# Interface mutations in a minibinder against YfcG

The target is the disulfide-bond oxidoreductase YfcG.

Target sequence: MKLYYAETLAPRKACAVAGYLGLPIDYVFVDLRKGEQTRPDYLAINPNGKVPSLVDGEKSLWEADAIICHLAQRAESELWPRSVQQQIDVLRWLSWNSQHLYRHAGSLYFEYLIKPWVGLGEPDPSKVAEAQGFFRKHASVLDQYLKGRKWLLGHDLSVADFSVAVTLPYAKSAAMPLDEFPEVQRWHDQLNAFEAWRNPFPRRETHAVAHA

Starting binder sequence: GAEESKQELKKATLELYDIFSDPGNDDQEEIQGALDRFEEAHQQVKEDSDDQEFIDFFRFLFNWLEDFFLH

In silico complex, binder last:
């Protein structure tokens, strides 16, 4: 299988799940800064011109949340649960994250991580306060739900945990008020026990090698 | 000069972010106006500067903002 990625939020989901499962993946870096996602050969794989994308034999699949389900199924892993009821629970969490938590955590990521990187100025206090307010609202729902649950599906780890948590590695640097939500913090600490969660992206040859 | 054009592109990028990140904004004329101002500023940097990394990075940043907030 080929996994097309860059080191951004959505591909982090796919890279973390692939690494956790130990799948033999041919990782193909897509340089977004060079516009490689807009080349005709890439658009034939993903007509949206986005990452991640997966090629498995003659089939291509796009959308990070669909890709992680496919990877789990391909590995015969219960990260994609076998019961229809648990599959519905996974789908509910994937949809909820996409519509709510992920969006507002993304605003905080932009304010604190993107702006300094490109010299766009300091975080805007009103934008930060608004995004933090929405983050608190949705994190409160998640925190309450996680009481008495090891993982989102209860006792068993699933692809939903990898997807819903994907912005939380940046919580401290992006000023997400995660310390107000002890069950969310406990849950994310469990994911941090996995090497594939802490270091999801494949190592690439970089200028760091010239550092001698 | 090139520094003035780069500052205008940064300003246009922040304007896009402000408009795109507002979940209640459905003003299509305001959205299109911000898109047009970004493209004009990006083109002006191309004319004023040979800093290809800066030019390409702001194209990437525009694509990221569009993908993340508009779709």
């Amino acid at each position: 299988m080929k996994l097309y990625y860059a080191e951004t939020l959505a591909p982090r989901k796919a890279c973390a799940v692939a690494g956790y499962l130990g799948l033999p993946i041919d990782y193909v870096f897509v340089d977004l800064r060079k516009g490689e996602q807009t080349r005709p050969d890439y658009l034939a794989i993903n007509p949206n011109g986005k990452v991640p994308s997966l090629v498995d034999g003659e089939k291509s699949l796009w959308e990070a949340d669909a890709i992680i389900c496919h990877l789990a199924q391909r590995a015969e892993s219960e990260l994609w649960p076998r019961s229809v009821q648990q599959q519905i629970d996974v789908l509910r969490w994937l949809s909820w994250n996409s519509q709510h938590l992920y969006r507002h955590a993304g605003s905080l990521y932009f304010e604190y991580l993107i702006k300094p990187w490109v010299g766009l100025g300091e975080p805007d206090p009103s934008k930060v306060a608004e995004a933090q307010g929405f983050f608190r609202k949705h994190a409160s729902v998640l925190d309450q739900y996680l009481k008495g649950r090891k993982w989102l599906l209860g006792h068993d780890l699933s692809v939903a945990d990898f997807s819903v948590a994907v912005t939380l590695p940046y919580a401290k640097s992006a000023a997400m008020p995660l310390d107000e939500f002890p069950e969310v913090q406990r849950w994310h600490d469990q994911l941090n026990a996995f090497e594939a969660w802490r270091n999801p992206f494949p190592r690439r040859e970089t200028h760091a090698v010239a550092h001698a | 000069g090139a520094e003035e054009s780069k500052q205008e592109l940064k300003k246009a990028t922040l304007e896009l972010y402000d408009i795109f990140s507002d979940p209640g904004n459905d003003d299509q004329e305001e959205i299109q106006g911000a898109l047009d101002r970004f493209e004009e500023a990006h083109q002006q940097v191309k004319e004023d500067s040979d800093d290809q990394e800066f030019i390409d990075f702001f194209r990437f940043l525009f694509n990221w903002l569009e993908d993340f907030f508009l779709h």

All structures and changes in binding described here are computational predictions, and none has been checked by experiment.

## F60I/F68Y

F60I/F68Y comes out behind the starting design in the prediction. In the binder's helix 3, F60 originally rests against target L32 and R33, and F68 against target Y102, R103 and G106. The mutations remove one ring and add a hydroxyl to the other, but the candidate cannot be placed reliably, so the cause is unclear.

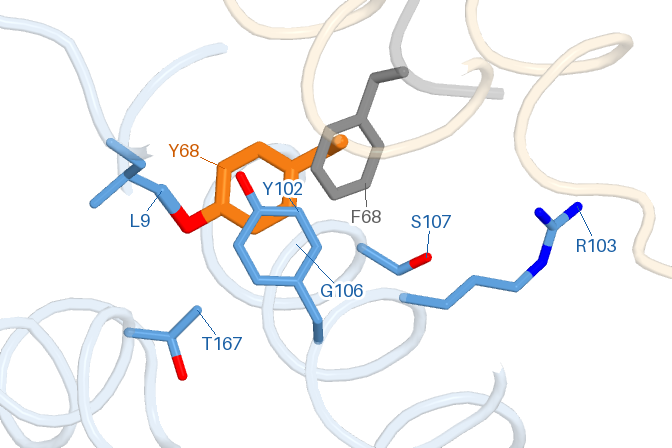
F68Y near target Y102, R103 and G106, with the old side chain gray, the new one orange and target residues blue. Here and below, any dashes link polar atoms that lie close in one sampled model; a bond that most other predictions lack is treated as absent in the text.

## K10I/Y17Q

By the model, K10I/Y17Q is less likely to bind than the start. In helix 1, K10 contacts target L120, while Y17 lies against target F110 and E111 and hydrogen-bonds to E111 and the S107 backbone. Glutamine can form hydrogen bonds but offers no aromatic face. That may matter, although the new contacts are too uncertain to interpret.

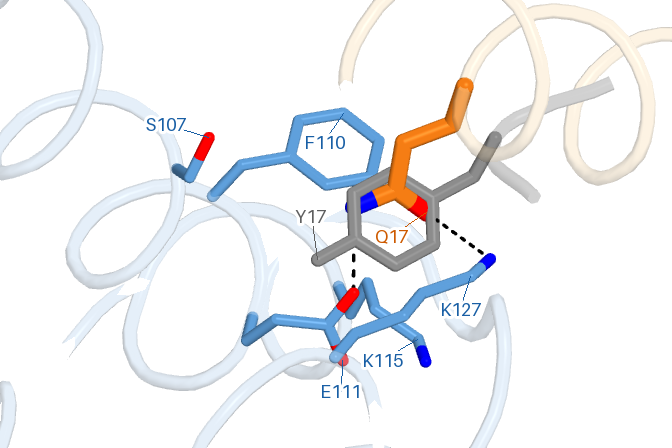
Y17Q beside target S107, F110 and E111.

## L14G/F57S

The prediction also puts L14G/F57S behind the start. Binder L14 meets target L120, and F57 meets target R33, W117 and V118. No dependable arrangement emerges for the candidate, but glycine and serine plausibly leave too little nonpolar surface for these patches, and glycine may also loosen helix 1.

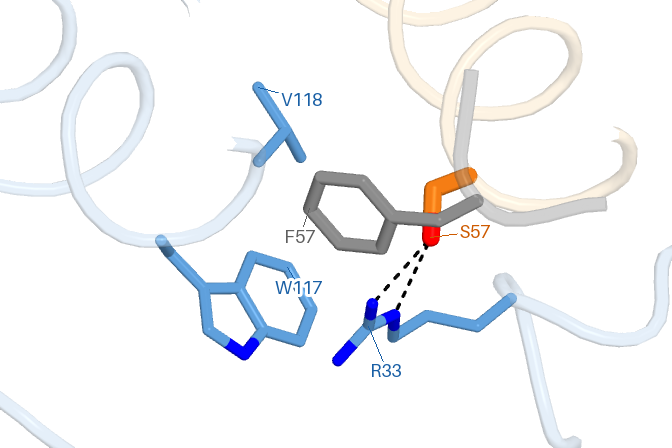
F57S with target R33, W117 and V118.

## L14W/D56G

L14W/D56G is predicted to be less likely to bind, so the start remains the incumbent. Tryptophan adds bulk where leucine meets target L120, and glycine replaces a helical aspartate that only grazes target R33. Crowding and helix destabilization are both possible, and without a trustworthy model of the complex they cannot be distinguished.

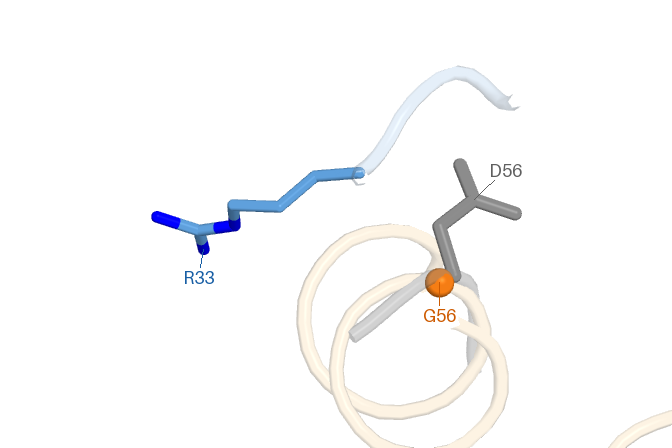
D56G near target R33, with the candidate superimposed on the earlier design's pose.

## F60W/F68V

F60W/F68V comes out far ahead in the prediction and becomes the incumbent. Where F60 contacts target L32 and R33, W60 reaches target T8, L32 and W117, suggesting that the larger indole spans this surface better. V68 retains only target Y102 from the phenylalanine's partners.

Elsewhere, binder K10 gains a hydrogen bond to the target G119 backbone, and binder L14 gains contact with target F110. Because the mutations arrive together, neither can be credited alone.

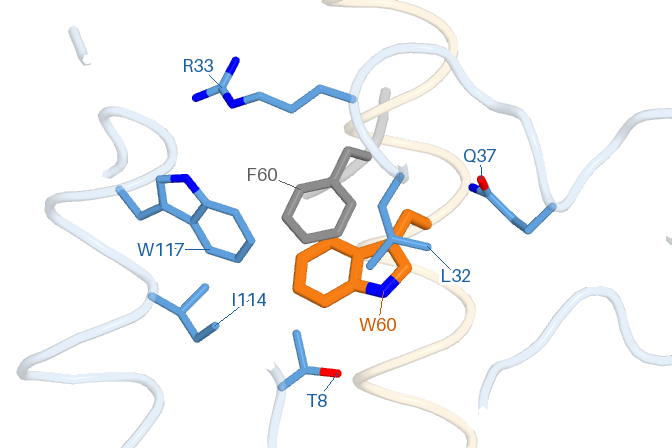
F60W among target T8, L32, R33 and W117.

## W60Y/H71S

W60Y/H71S trails the new incumbent in the prediction. Y60 keeps target T8 and L32 but loses W117, consistent with a smaller ring covering less of the site. At the binder's C terminus, H71 only brushes target S98 and Q99, and serine only S98. Position 60 therefore seems the likelier cause, though it is not isolated.

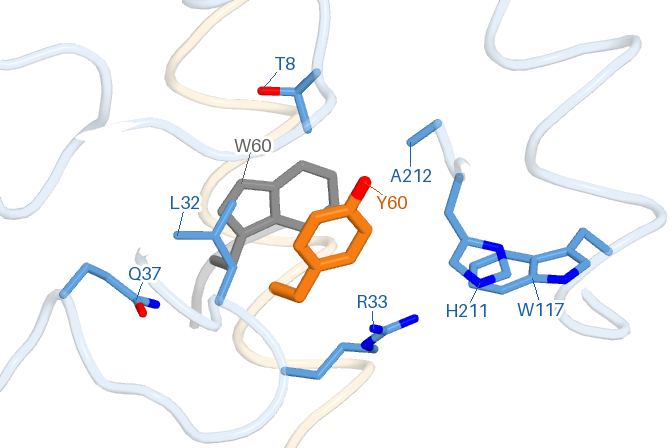
W60Y with target T8, L32 and W117.

## N63Y/F69Q

The model finds N63Y/F69Q far less likely to bind. Binder N63 sits against target K50, whereas tyrosine merely skims G49 and K50. F69 packs against target R103 and S107, and Q69 instead hydrogen-bonds to S107 and, through its own backbone, to R103. The polar contacts apparently fail to repay the packing lost across both positions.

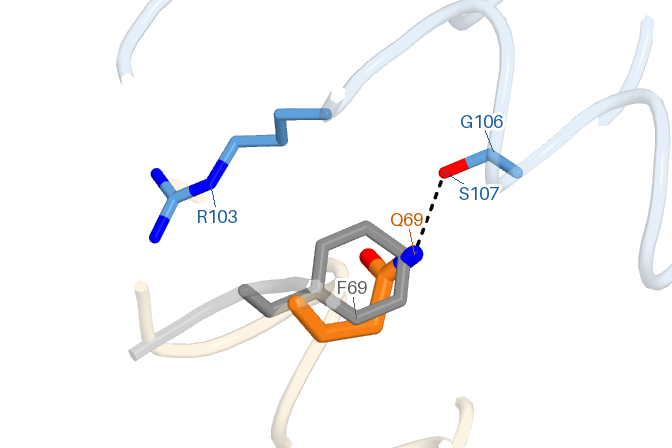
F69Q beside target R103, G106 and S107.

## F58Y/W64Y

F58Y/W64Y falls far behind the incumbent in the prediction. Y58 still meets target L120. Y64 keeps the tryptophan's contacts with target Y109 and F110, adds L9 and I114, and hydrogen-bonds to the G106 backbone. Binder N63 also gains a hydrogen bond to the target G49 backbone.

These gains do not explain the result. Helix 1, however, loses the K10 bond to target G119 and the L14 contact with target F110. A shifted fit, or the cost of placing hydroxyls in nonpolar surroundings, may be responsible.

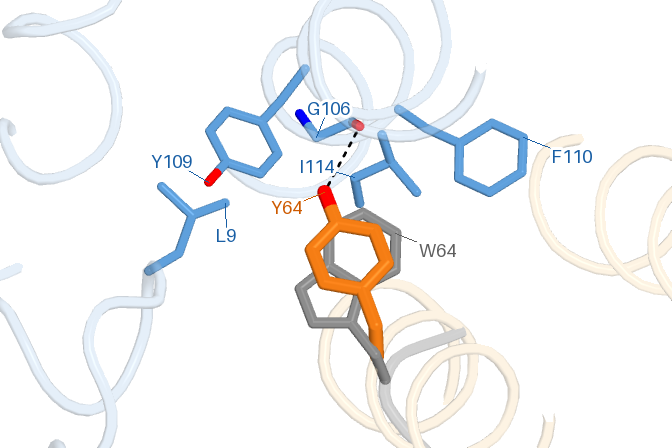
W64Y among target L9, G106, Y109, F110 and I114.

## F57M/F69R

With F57M/F69R, binding is much less likely by the model. M57 holds target V118 but gives up R33 and W117. R69 exchanges packing against target R103 and S107 for a marginal contact with R103, which shares its positive charge.

Binder W64 trades target Y109 for G106, and the V68 backbone gains a hydrogen bond to target R103, but binder L14 and W60 lose target F110 and T8, respectively. One or both phenylalanines may help seat the wider interface.

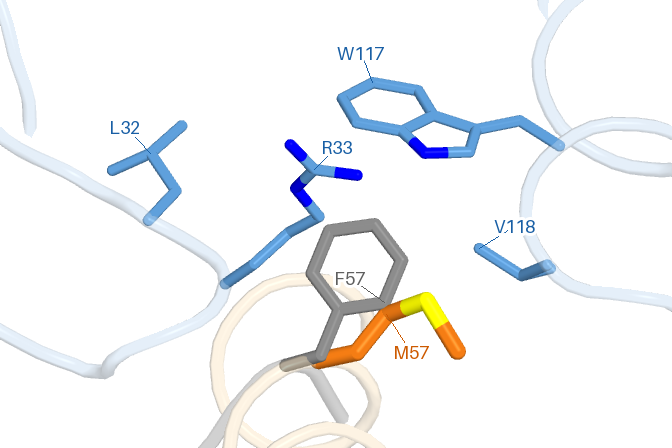
F57M near target R33, W117 and V118.

## F20I/D56Y

F20I/D56Y is far more likely to bind, by the model, and both mutations are carried forward alongside F60W/F68V. D56 contacts target K34 and G35, and Y56 extends this to R33, perhaps because a ring can lie along the long basic side chains. I20 preserves the backbone hydrogen bond that F20 makes to target R103.

Binder W64 also gains target G106, while V68 eases away from target Y102. The visible change is greater at position 56, but I20 could contribute through the binder's own packing.

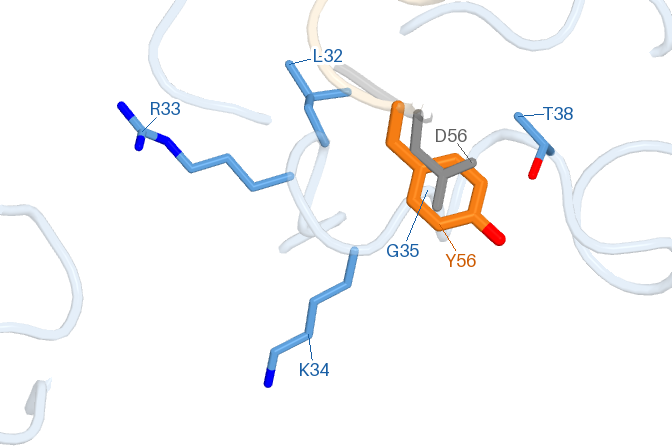
D56Y alongside target R33, K34 and G35.

## E53R/R59P

Against this incumbent, E53R/R59P comes out behind in the prediction. E53 lies against target R33, an opposite charge, whereas R53 leaves it and only grazes target V118. P59 loses a faint contact with target T38, while binder V68 gains target R103. Charge repulsion and a proline within helix 3 are both plausible costs.

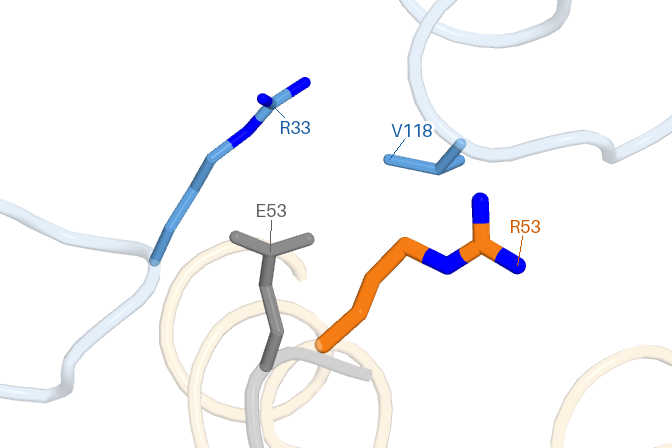
E53R with target R33 and V118.

## Y56Q/F57W

Y56Q/F57W comes out about level in the prediction, and the incumbent stays. Q56 keeps the tyrosine's contacts with target R33, K34 and G35, and W57 keeps the phenylalanine's with target R33, W117 and V118. Unless opposing effects cancel, position 56 does not require a ring and position 57 accepts a larger one.

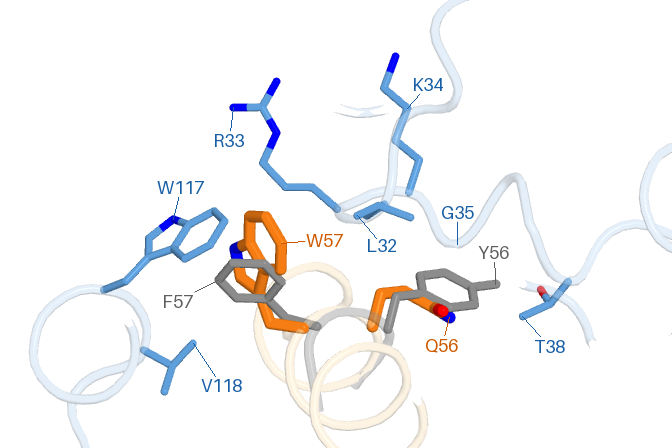
Y56Q/F57W near target R33, K34, G35, W117 and V118.

## L14I/V68D

The prediction places L14I/V68D far behind. In the incumbent, L14 contacts target F110 and L120, and V68 lightly touches target Y102, R103 and G106. The candidate has no reliable docked position. Aspartate may be costly to shield from water despite the nearby arginine, or the branching of isoleucine may spoil the fit at position 14.

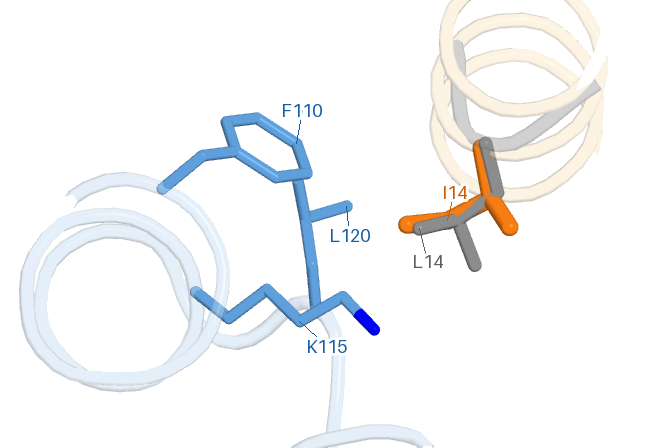
L14I beside target F110, K115 and L120.

## Y56N/E66K

By the model, Y56N/E66K is about as likely to bind as the incumbent, which is retained. N56 preserves contact with target R33, K34 and G35 and adds a hydrogen bond to the R33 backbone. E66 scarcely reaches target K50, and K66 has no persistent partner. Position 56 again appears tolerant of a neutral amide, and position 66 seems peripheral.

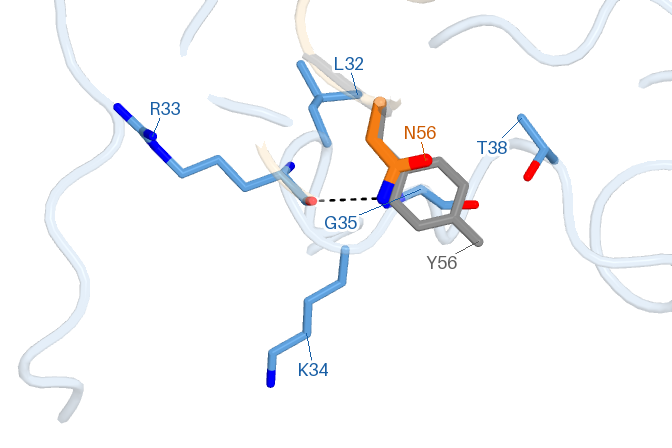
Y56N with target R33, K34 and G35.

## F58I/W60M

F58I/W60M ends up far behind in the prediction. F58 rests on target V118 and L120, whereas I58 makes no lasting contact. M60 keeps target L32 and W117 but loses T8. Binder K10 and S21 also lose their hydrogen bonds to target G119 and R103, respectively, and W64 loses target I114. The smaller side chains probably fill this surface less well, with effects that spread to helix 1.

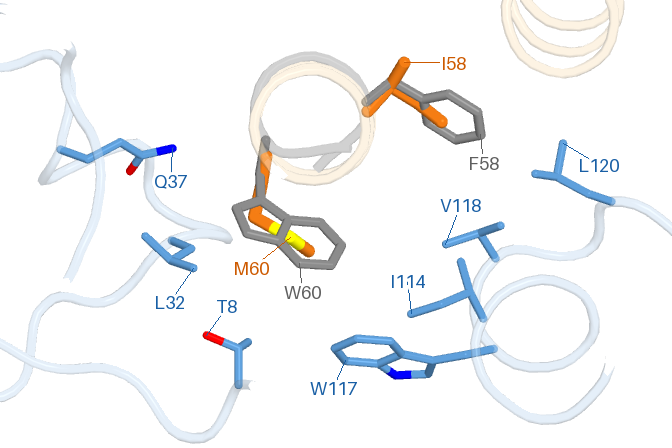
F58I/W60M among target T8, L32, W117, V118 and L120.

## S21P/D67G

The model makes S21P/D67G far less likely to bind. P21 keeps the backbone hydrogen bond to target R103 but loses the serine's bond to target K127. G67 gives up a salt bridge with target K50, although it also removes a like charge near target E63.

Binder P23 loses target H104 and F134, and H71 loses target S98. A new salt bridge from binder D18 to target K127 and a backbone hydrogen bond from binder N63 to target K50 apparently do not compensate. Both mutations may also disturb their helices.

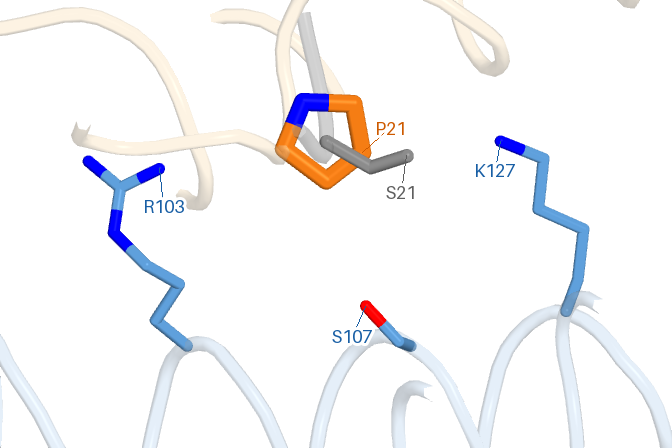
S21P near target R103, S107 and K127.

## F20I/D56Y/F60W/F68V

The best design overall carries F20I/D56Y/F60W/F68V. It comes out far ahead of the start in the prediction, and its interface is modelled with confidence.

Final binder sequence: GAEESKQELKKATLELYDIISDPGNDDQEEIQGALDRFEEAHQQVKEDSDDQEFIYFFRWLFNWLEDVFLH

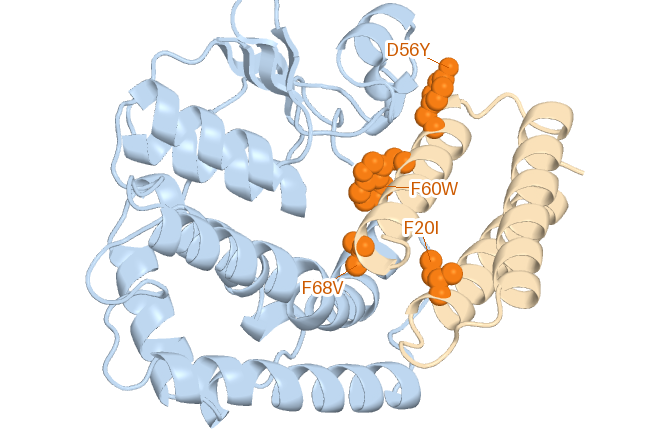
The whole final complex, with the target pale blue, the binder pale orange and the side chains of F20I/D56Y/F60W/F68V as orange spheres.

The predictions favor a broad aromatic face on helix 3, although paired mutations make each positional preference an inference. Binder position 60 appears best served by tryptophan, spanning target T8, L32 and W117. Position 57 suits phenylalanine or tryptophan against target R33, W117 and V118. Binder F58 covers target V118 and L120, and F69 lies on target R103 and S107. Binder L61, W64 and L65 gather around target F110, joined from helix 1 by L14 and Y17.

Around this core, the favored design links binder K10 to the target G119 backbone, Y17 to target E111, S21 to target K127 and D67 to target K50. Position 56 accepts tyrosine, glutamine or asparagine, and positions 20 and 68 carry the aliphatic residues isoleucine and valine.

The predictions disfavor candidates that shrink the core aromatics or make them more polar, even when new hydrogen bonds form. They also disfavor those with arginine near target R33 or R103 (binder positions 53 and 69), aspartate at position 68, or glycine or proline introduced into the interface helices.